# Antibody Fv variants against a flavin reductase family protein

The target was a flavin reductase family protein from Actinomycetes.

Target (residues written without a prefix): MSRLAGGVALVAAHDPDEGAAGEDVGMTATAFLSVSLTPPMVLISVRTGSRMGDLLEGQPLWAVSVLAEGQRQTAGRFAMRNRISDRLLFADLPHERGPRSGAPLVTGALANVECRTASRVEAGDHTLVIGHVLAAHLPSPGARPLIHFKGRYETLG

Starting Fv (heavy chain H:, light chain L:, each numbered sequentially): VH: EVQLVESGGGLVQPGGSLKLSCAASGFTFSSSAINWVRQAPGKGLEWVARIITKKNDYDTYYADSVKDRFTISRDDSKNTAYLQMNNLKTEDTAVYYCARRELRPGQNSYYWGQGTLVTVSS VL: QTVVTQEPSLTVSPGGTVTLTCGSSTGAVTEPYYPNWVQQKPGQAPRGLIGSANNKGSGTPARFSGSLLGGKAALTLSGVQPEDEAEYYCLLIYGDLRVFGGGTKLTVL

Here is the predicted structure of the unmutated complex.
Amino acid sequence: MSRLAGGVALVAAHDPDEGAAGEDVGMTATAFLSVSLTPPMVLISVRTGSRMGDLLEGQPLWAVSVLAEGQRQTAGRFAMRNRISDRLLFADLPHERGPRSGAPLVTGALANVECRTASRVEAGDHTLVIGHVLAAHLPSPGARPLIHFKGRYETLG
Amino acid sequence: EVQLVESGGGLVQPGGSLKLSCAASGFTFSSSAINWVRQAPGKGLEWVARIITKKNDYDTYYADSVKDRFTISRDDSKNTAYLQMNNLKTEDTAVYYCARRELRPGQNSYYWGQGTLVTVSS
Amino acid sequence: QTVVTQEPSLTVSPGGTVTLTCGSSTGAVTEPYYPNWVQQKPGQAPRGLIGSANNKGSGTPARFSGSLLGGKAALTLSGVQPEDEAEYYCLLIYGDLRVFGGGTKLTVL
Repeated sequence: MSRLAGGVALVAAHDPDEGAAGEDVGMTATAFLSVSLTPPMVLISVRTGSRMGDLLEGQPLWAVSVLAEGQRQTAGRFAMRNRISDRLLFADLPHERGPRSGAPLVTGALANVECRTASRVEAGDHTLVIGHVLAAHLPSPGARPLIHFKGRYETLG
Repeated sequence: EVQLVESGGGLVQPGGSLKLSCAASGFTFSSSAINWVRQAPGKGLEWVARIITKKNDYDTYYADSVKDRFTISRDDSKNTAYLQMNNLKTEDTAVYYCARRELRPGQNSYYWGQGTLVTVSS
Repeated sequence: QTVVTQEPSLTVSPGGTVTLTCGSSTGAVTEPYYPNWVQQKPGQAPRGLIGSANNKGSGTPARFSGSLLGGKAALTLSGVQPEDEAEYYCLLIYGDLRVFGGGTKLTVL
């Protein structure tokens, strides 16, 4: 799979049960797909038992920010094992509160998609989460995508 | 089977104190935020207090009507949450319920105990 | 001070359809308000019916559904049964607050 080039996304969700006003959780992902146009639906793959995986069992609202080439550091920070808390990571990350998901939407991303879970499929050590698109935004429509290839973050061209 | 069982209610004079307990079973207690909700006779539901998990330092939150008088706590080794009520007033008379969010795939409704009656009267 | 508003009472015939609403003084109710619906029959403890969106609690009958309509949370009962006579509370979440509505008394005649 390291030879399969792919776009890089940040999956984000809000946990309303943790912290004073809730707590944000993020996860760098390369498994983000459009799966239906009518109705508009998308898919993400989440490791079972991860913080995001546990949160999404009960939280139907989540968002995906498709990262631009200049957002390599963001992708790396949310992919690290044993990273600082996601609360602190989001404190350093320019974002806006998603009005339909309650999740952070990365500023300067190629696209933001706000979702509500439609169905789930267990797939080995991962869960595929299929979502209805509640809203979509193009904060930087001319930006170039961040690409993951051979275990590294790359750019087109 | 998920169960929440409240106890410790009773009759108390204004200015007095009571400690309520919520014994839990049938779920991973240490991973759940716990809420107290009350209902005065003939009235609606009112959220009172919330305690979250050890992962988030057992932080606590209170309704303005009970702040500084009530303290929520938990003992994860006993699967029990508590509500210490001090300086009780007649308006604190209510049935007190323990509640928590039920977490399953596609589900996030609240699960409720049966309640315990607190009467604050001269 | 946030106020959550519900119809004080509604009446429906058995087999009929009724929609209960839940509005907020803060403005339109959207998905991250996490609307929850709670049923309480006389002399009984509350029972969670619907979590955020339309996530049903354990044992919630199919005739209950949750939605967002016209800037409010809504609970729709289709094919109402006599045992649905109860008080229904809406719970909305605003950051660190949990605010109940005043409740709707549903009468089935």

All structures and outcomes here are computed predictions, and none has been tested experimentally.

## CDR-L3

The first variant, L:G95W + L:R98K, greatly underperformed the starting template in silico. L:G95 had grazed A20 and A21, while L:R98 had hydrogen-bonded to the P16 backbone and formed a salt bridge with D17. The variant could not be placed reliably on the target. The bulky tryptophan may not have fitted, or lysine may have failed to reproduce arginine's bonding; the effects could not be separated.

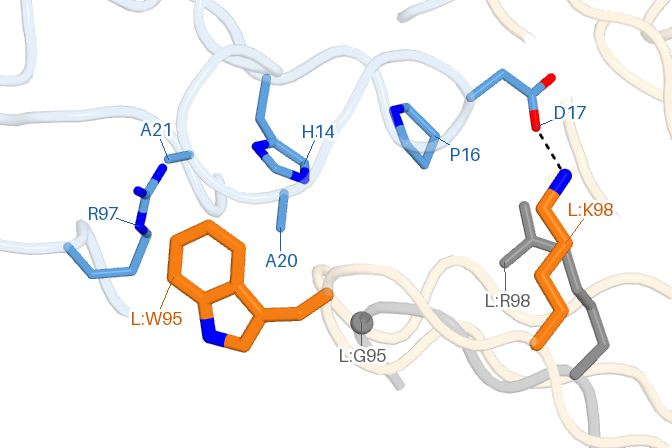
L:G95W + L:R98K near P16, D17, A20 and A21, with old side chains in gray, new ones in orange and target residues in blue. Each close-up shows one of several predicted models, with close polar atoms joined by dashes; the discussion ignores those that don't recur across predictions.

With L:R98E alone, predicted binding was far weaker, and again no dependable binding geometry emerged. The replacement exchanged a positive partner of D17 for a negative group, so repulsion probably compounded the loss of the salt bridge and the P16 hydrogen bond. L:R98 was retained.

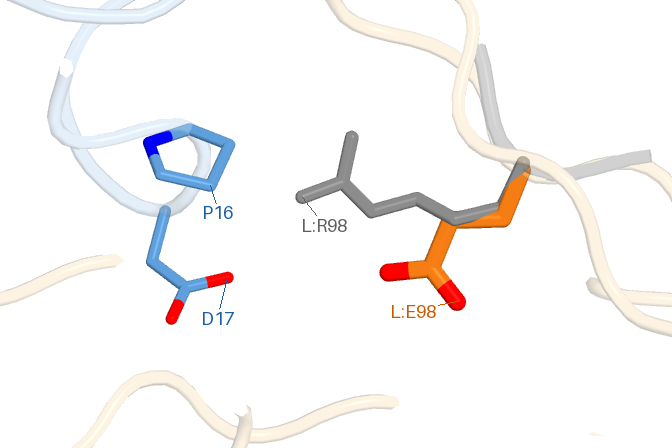
L:R98E laid onto the template's pose, beside P16 and D17.

## CDR-H3 and the light-chain rim

H:R104K, in CDR-H3, had a positive predicted effect and became the template. Arginine and lysine both only brushed E57 and G58, and the charge was unchanged, so the contacts did not explain the gain.

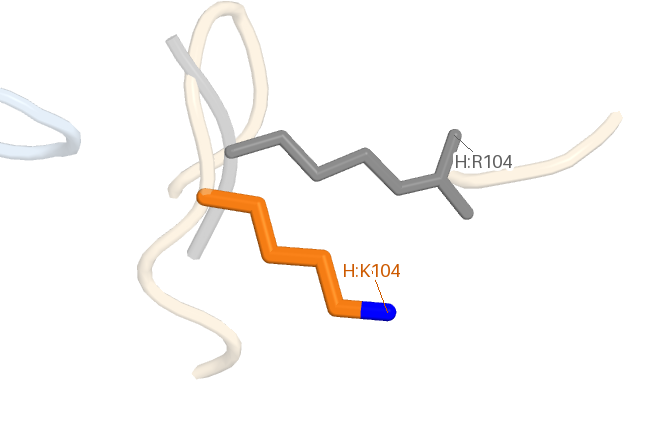
H:R104K, with no target residue close enough to be drawn.

L:T30E, in CDR-L1, made the modelled interaction much weaker and was dropped. The threonine had made only glancing contact with P99, yet with glutamate the placement of the Fv became uncertain. An extra negative charge beside L:E31 may have disturbed the loop, though the contacts offered no clear cause.

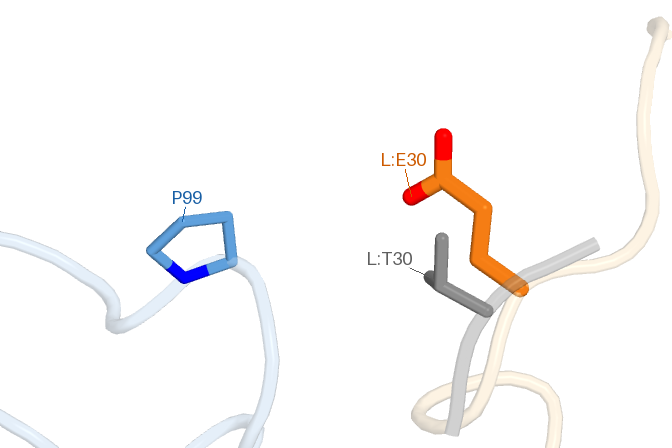
L:T30E next to P99.

With H:L103R, in CDR-H3, the modelled interface improved. Leucine had rested against G58, whereas arginine formed salt bridges with D15 and D17. Its long, positive side chain appeared well suited to this acidic loop. Elsewhere, H:N56 gained a hydrogen bond to E23 and H:P105 settled against R120, while H:I52 lost its contact with G19. The replacement joined the template.

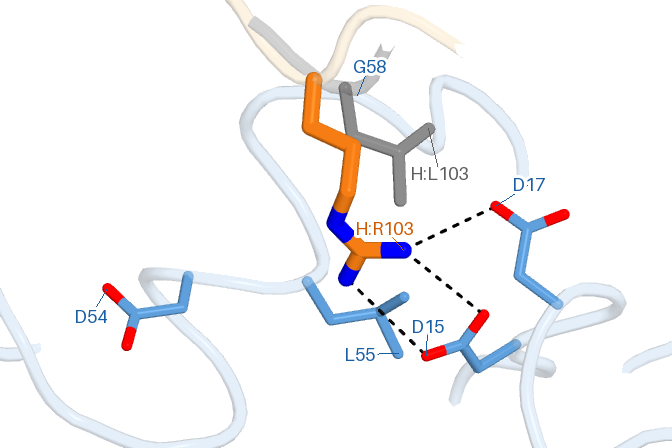
H:L103R with D15, D17, D54, L55 and G58.

H:Q107K + L:N55L left predicted binding about the same. In CDR-H3, the glutamine had lacked a consistent partner, and the lysine merely skimmed G58. In CDR-L2, leucine lay against P60, which asparagine had hardly reached. H:G106 gained a backbone hydrogen bond with E57 and L:S52 met P60, but L:A53 lost contact with P60 and R116. These gains and losses may have cancelled out, and the template was unchanged.

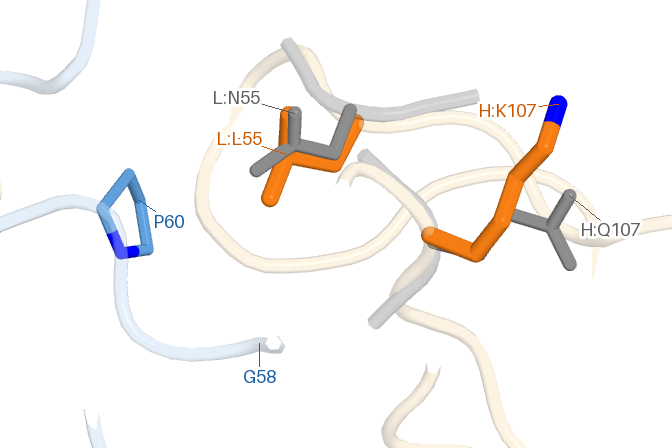
H:Q107K + L:N55L near G58 and P60.

## The D17 loop and the surface around L61

The predicted effect of H:I52R, in CDR-H2, was strongly negative. Isoleucine had packed against E18; arginine lay along E18 and G19 and hydrogen-bonded to their backbone. However, H:R50 lost its hydrogen bond to the A20 backbone, H:K55 its salt bridge with E23, and H:N56 its hydrogen bond to E23. The larger side chain seemed to make its contacts at its neighbours' expense, so isoleucine stayed.

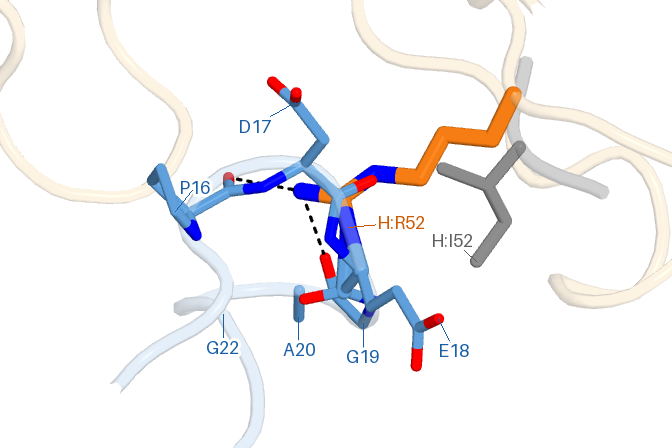
H:I52R beside D17, E18, G19 and A20.

H:A33P + L:N54Y outperformed the template in silico. In CDR-H1, proline pressed against D17, which alanine had only grazed. In CDR-L2, asparagine had made no lasting contact, whereas tyrosine lay against R116, a common pairing of an aromatic ring with arginine. Packing also appeared between H:I52 and G19, L:Y34 and Q59, and L:S52 and P60, while H:P105 left R120 and L:A53 left P60 and R116. A closer fit was a plausible reason for the gain, although neither replacement was tested alone. Both were carried forward.

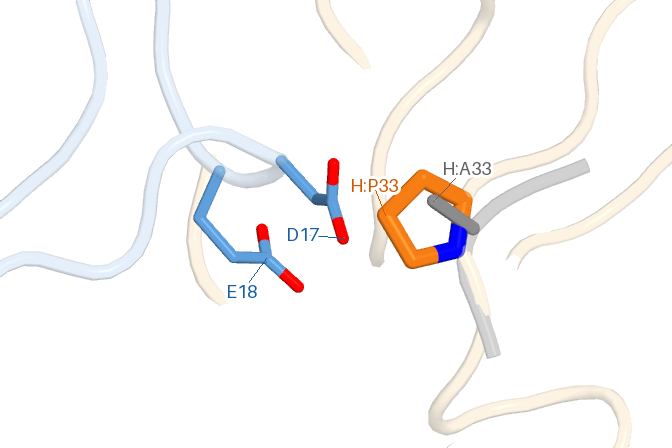
H:A33P beside D17 and E18.

With H:N56Y + L:E31V, the modelled interface deteriorated sharply. In CDR-H2, H:N56 had hydrogen-bonded to E18 and E23; tyrosine covered E18, G19 and E23 but kept only the bond to E23. In CDR-L1, L:E31 had nestled against L61, R100 and L134 and formed a salt bridge with R100. Valine instead touched R100 and S101 and made a backbone hydrogen bond with P99. New contacts of L:P32 with R97 and L:Y34 with H14 came alongside the loss of the H:R50 bond to G19 and of H:I52 and H:T53 packing against E18. The added packing apparently could not replace the polar pairings, but either replacement could have been responsible. Neither was kept.

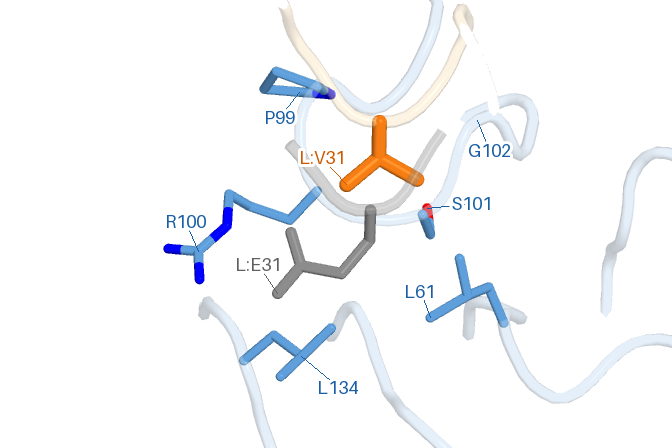
L:E31V among L61, P99, R100, S101 and L134.

H:P33H + H:R50K gave much weaker predicted binding and was set aside. Histidine preserved proline's packing against D17 and added a hydrogen bond to its backbone. In CDR-H2, H:R50 had bonded to the backbone of D17, G19 and A20, whereas lysine held no stable contact. H:I52 and H:T53 also lost their packing against E18, as did the framework residue H:Y61 against G19. Arginine's broad guanidinium group can span neighbouring carbonyls more readily than lysine's amine, which made its loss the likelier cause, though the pair did not isolate it.

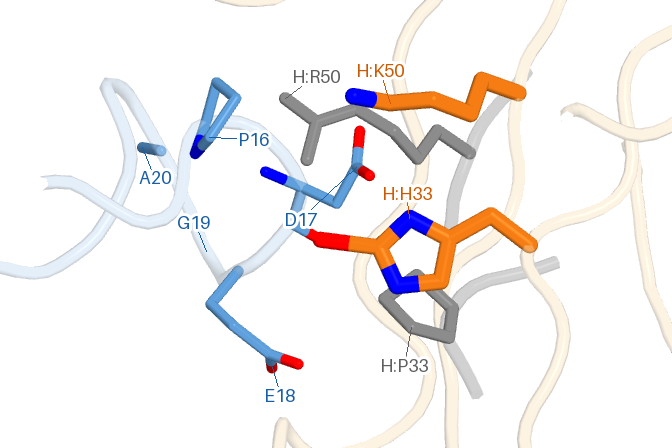
H:P33H + H:R50K along the target loop from P16 to A20.

L:Y34V, in CDR-L1, underperformed in silico. Tyrosine had lain across P16, Q59 and L61 and hydrogen-bonded to Q59. Valine reached only P16, and the H:N56 bond to E23 also disappeared. This site seemed to need the reach of the ring and its polar hydroxyl, and the template kept tyrosine.

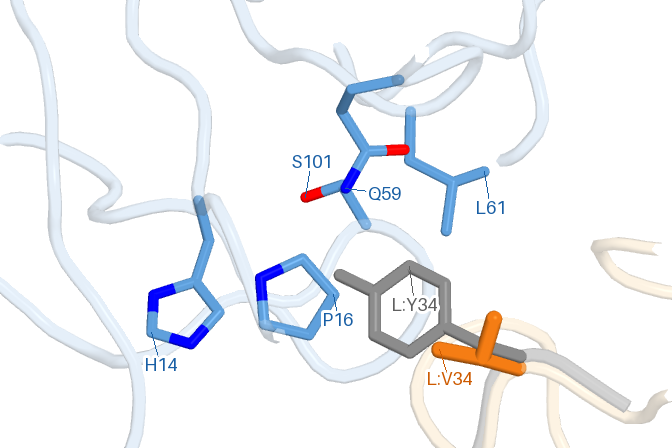
L:Y34V with H14, P16, Q59 and L61.

For H:T53Y + L:E31L, the modelled interaction became far weaker, and the template stood. In CDR-H2, tyrosine both touched and hydrogen-bonded to E18, as threonine had. Leucine preserved the contacts of L:E31 with L61 and L134 but lost R100, including the salt bridge, and H:P105 came away from E57. Both variants lacking L:E31 thus lost that salt bridge and fared badly. This suggested that the charge mattered, although each also carried a new tyrosine in CDR-H2.

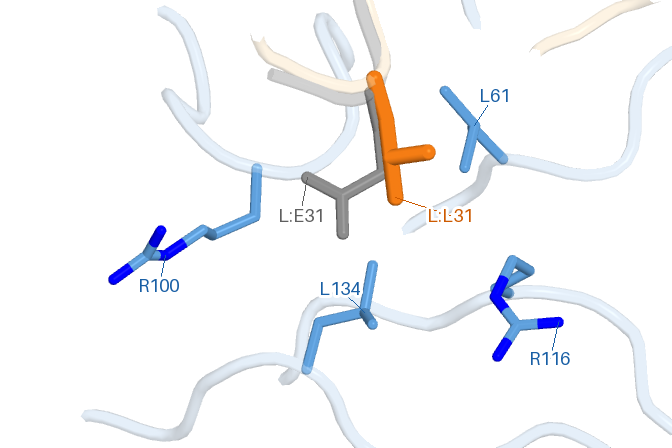
L:E31L near L61, R100, R116 and L134.

## CDR-H3 and CDR-L2

H:R101N, in CDR-H3, had a negative predicted effect and was not adopted. Arginine had leaned on D17 and formed a salt bridge with it, while asparagine offered only a hydrogen bond. H:T53 also lost its packing against E18, and H:K55 came close to the like-charged R51. A short, neutral side chain was probably a poorer partner for the aspartate.

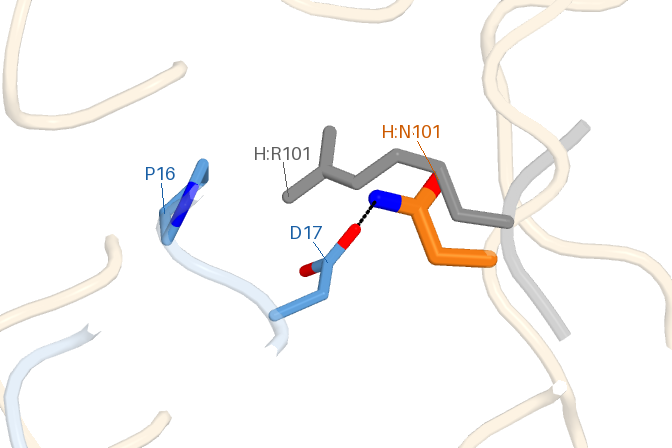
H:R101N beside P16 and D17.

With L:N55R, in CDR-L2, predicted binding was weaker, so asparagine remained. Arginine turned a marginal contact with P60 into close packing, and H:P105 regained R120, neither of which explained the decline. Leucine had also reached P60 earlier without a net benefit, so covering that proline from this position appeared to offer little.

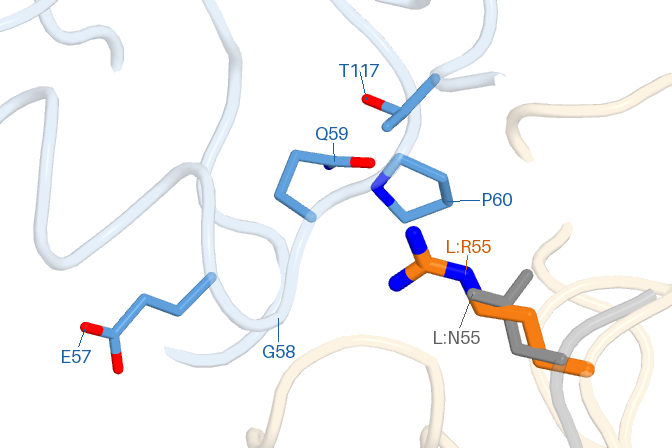
L:N55R near E57, G58, Q59, P60 and T117.

## The whole interface

The best design carried H:A33P + H:L103R + H:R104K + L:N54Y. It outperformed the starting Fv in silico by a wide margin, and its interface was predicted with confidence.

Final Fv: VH: EVQLVESGGGLVQPGGSLKLSCAASGFTFSSSPINWVRQAPGKGLEWVARIITKKNDYDTYYADSVKDRFTISRDDSKNTAYLQMNNLKTEDTAVYYCARRERKPGQNSYYWGQGTLVTVSS VL: QTVVTQEPSLTVSPGGTVTLTCGSSTGAVTEPYYPNWVQQKPGQAPRGLIGSAYNKGSGTPARFSGSLLGGKAALTLSGVQPEDEAEYYCLLIYGDLRVFGGGTKLTVL

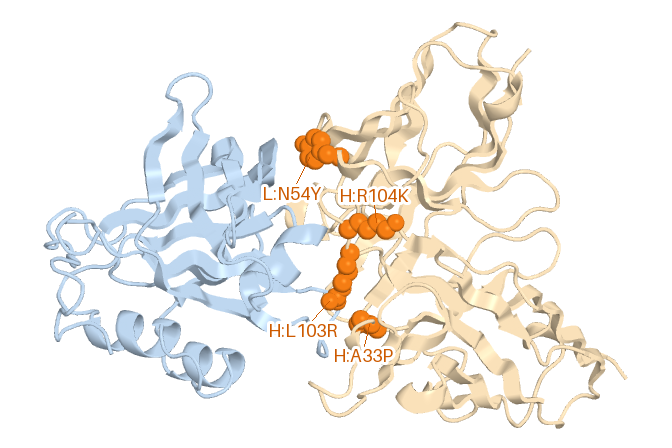
The final complex, with the target in pale blue, the binder in pale orange and side chains that differ from the start as orange spheres.

The predictions favored arginines around the target's acidic D15–A20 loop: H:R101, H:R103 and L:R98 to pair with its aspartates, and H:R50 to bond to its backbone. Compact residues completed that fit, with H:P33 and H:I52 supplying packing and H:T53 and H:N56 supplying hydrogen bonds. On the adjoining surface, they favored an acidic L:E31 opposite R100 and a hydrogen-bonding aromatic, L:Y34, across P16, Q59 and L61. L:Y54 against R116 was supported only jointly with H:P33.

The predictions disfavored shortening the loop-binding arginines or reversing their charge, and adding an acid at L:T30. Bulky residues at L:G95, H:T53 and H:N56 were suspect, though tried only in pairs. Positive charge was not favored everywhere: arginine in place of H:I52 or L:N55 made new contacts, yet weakened predicted binding.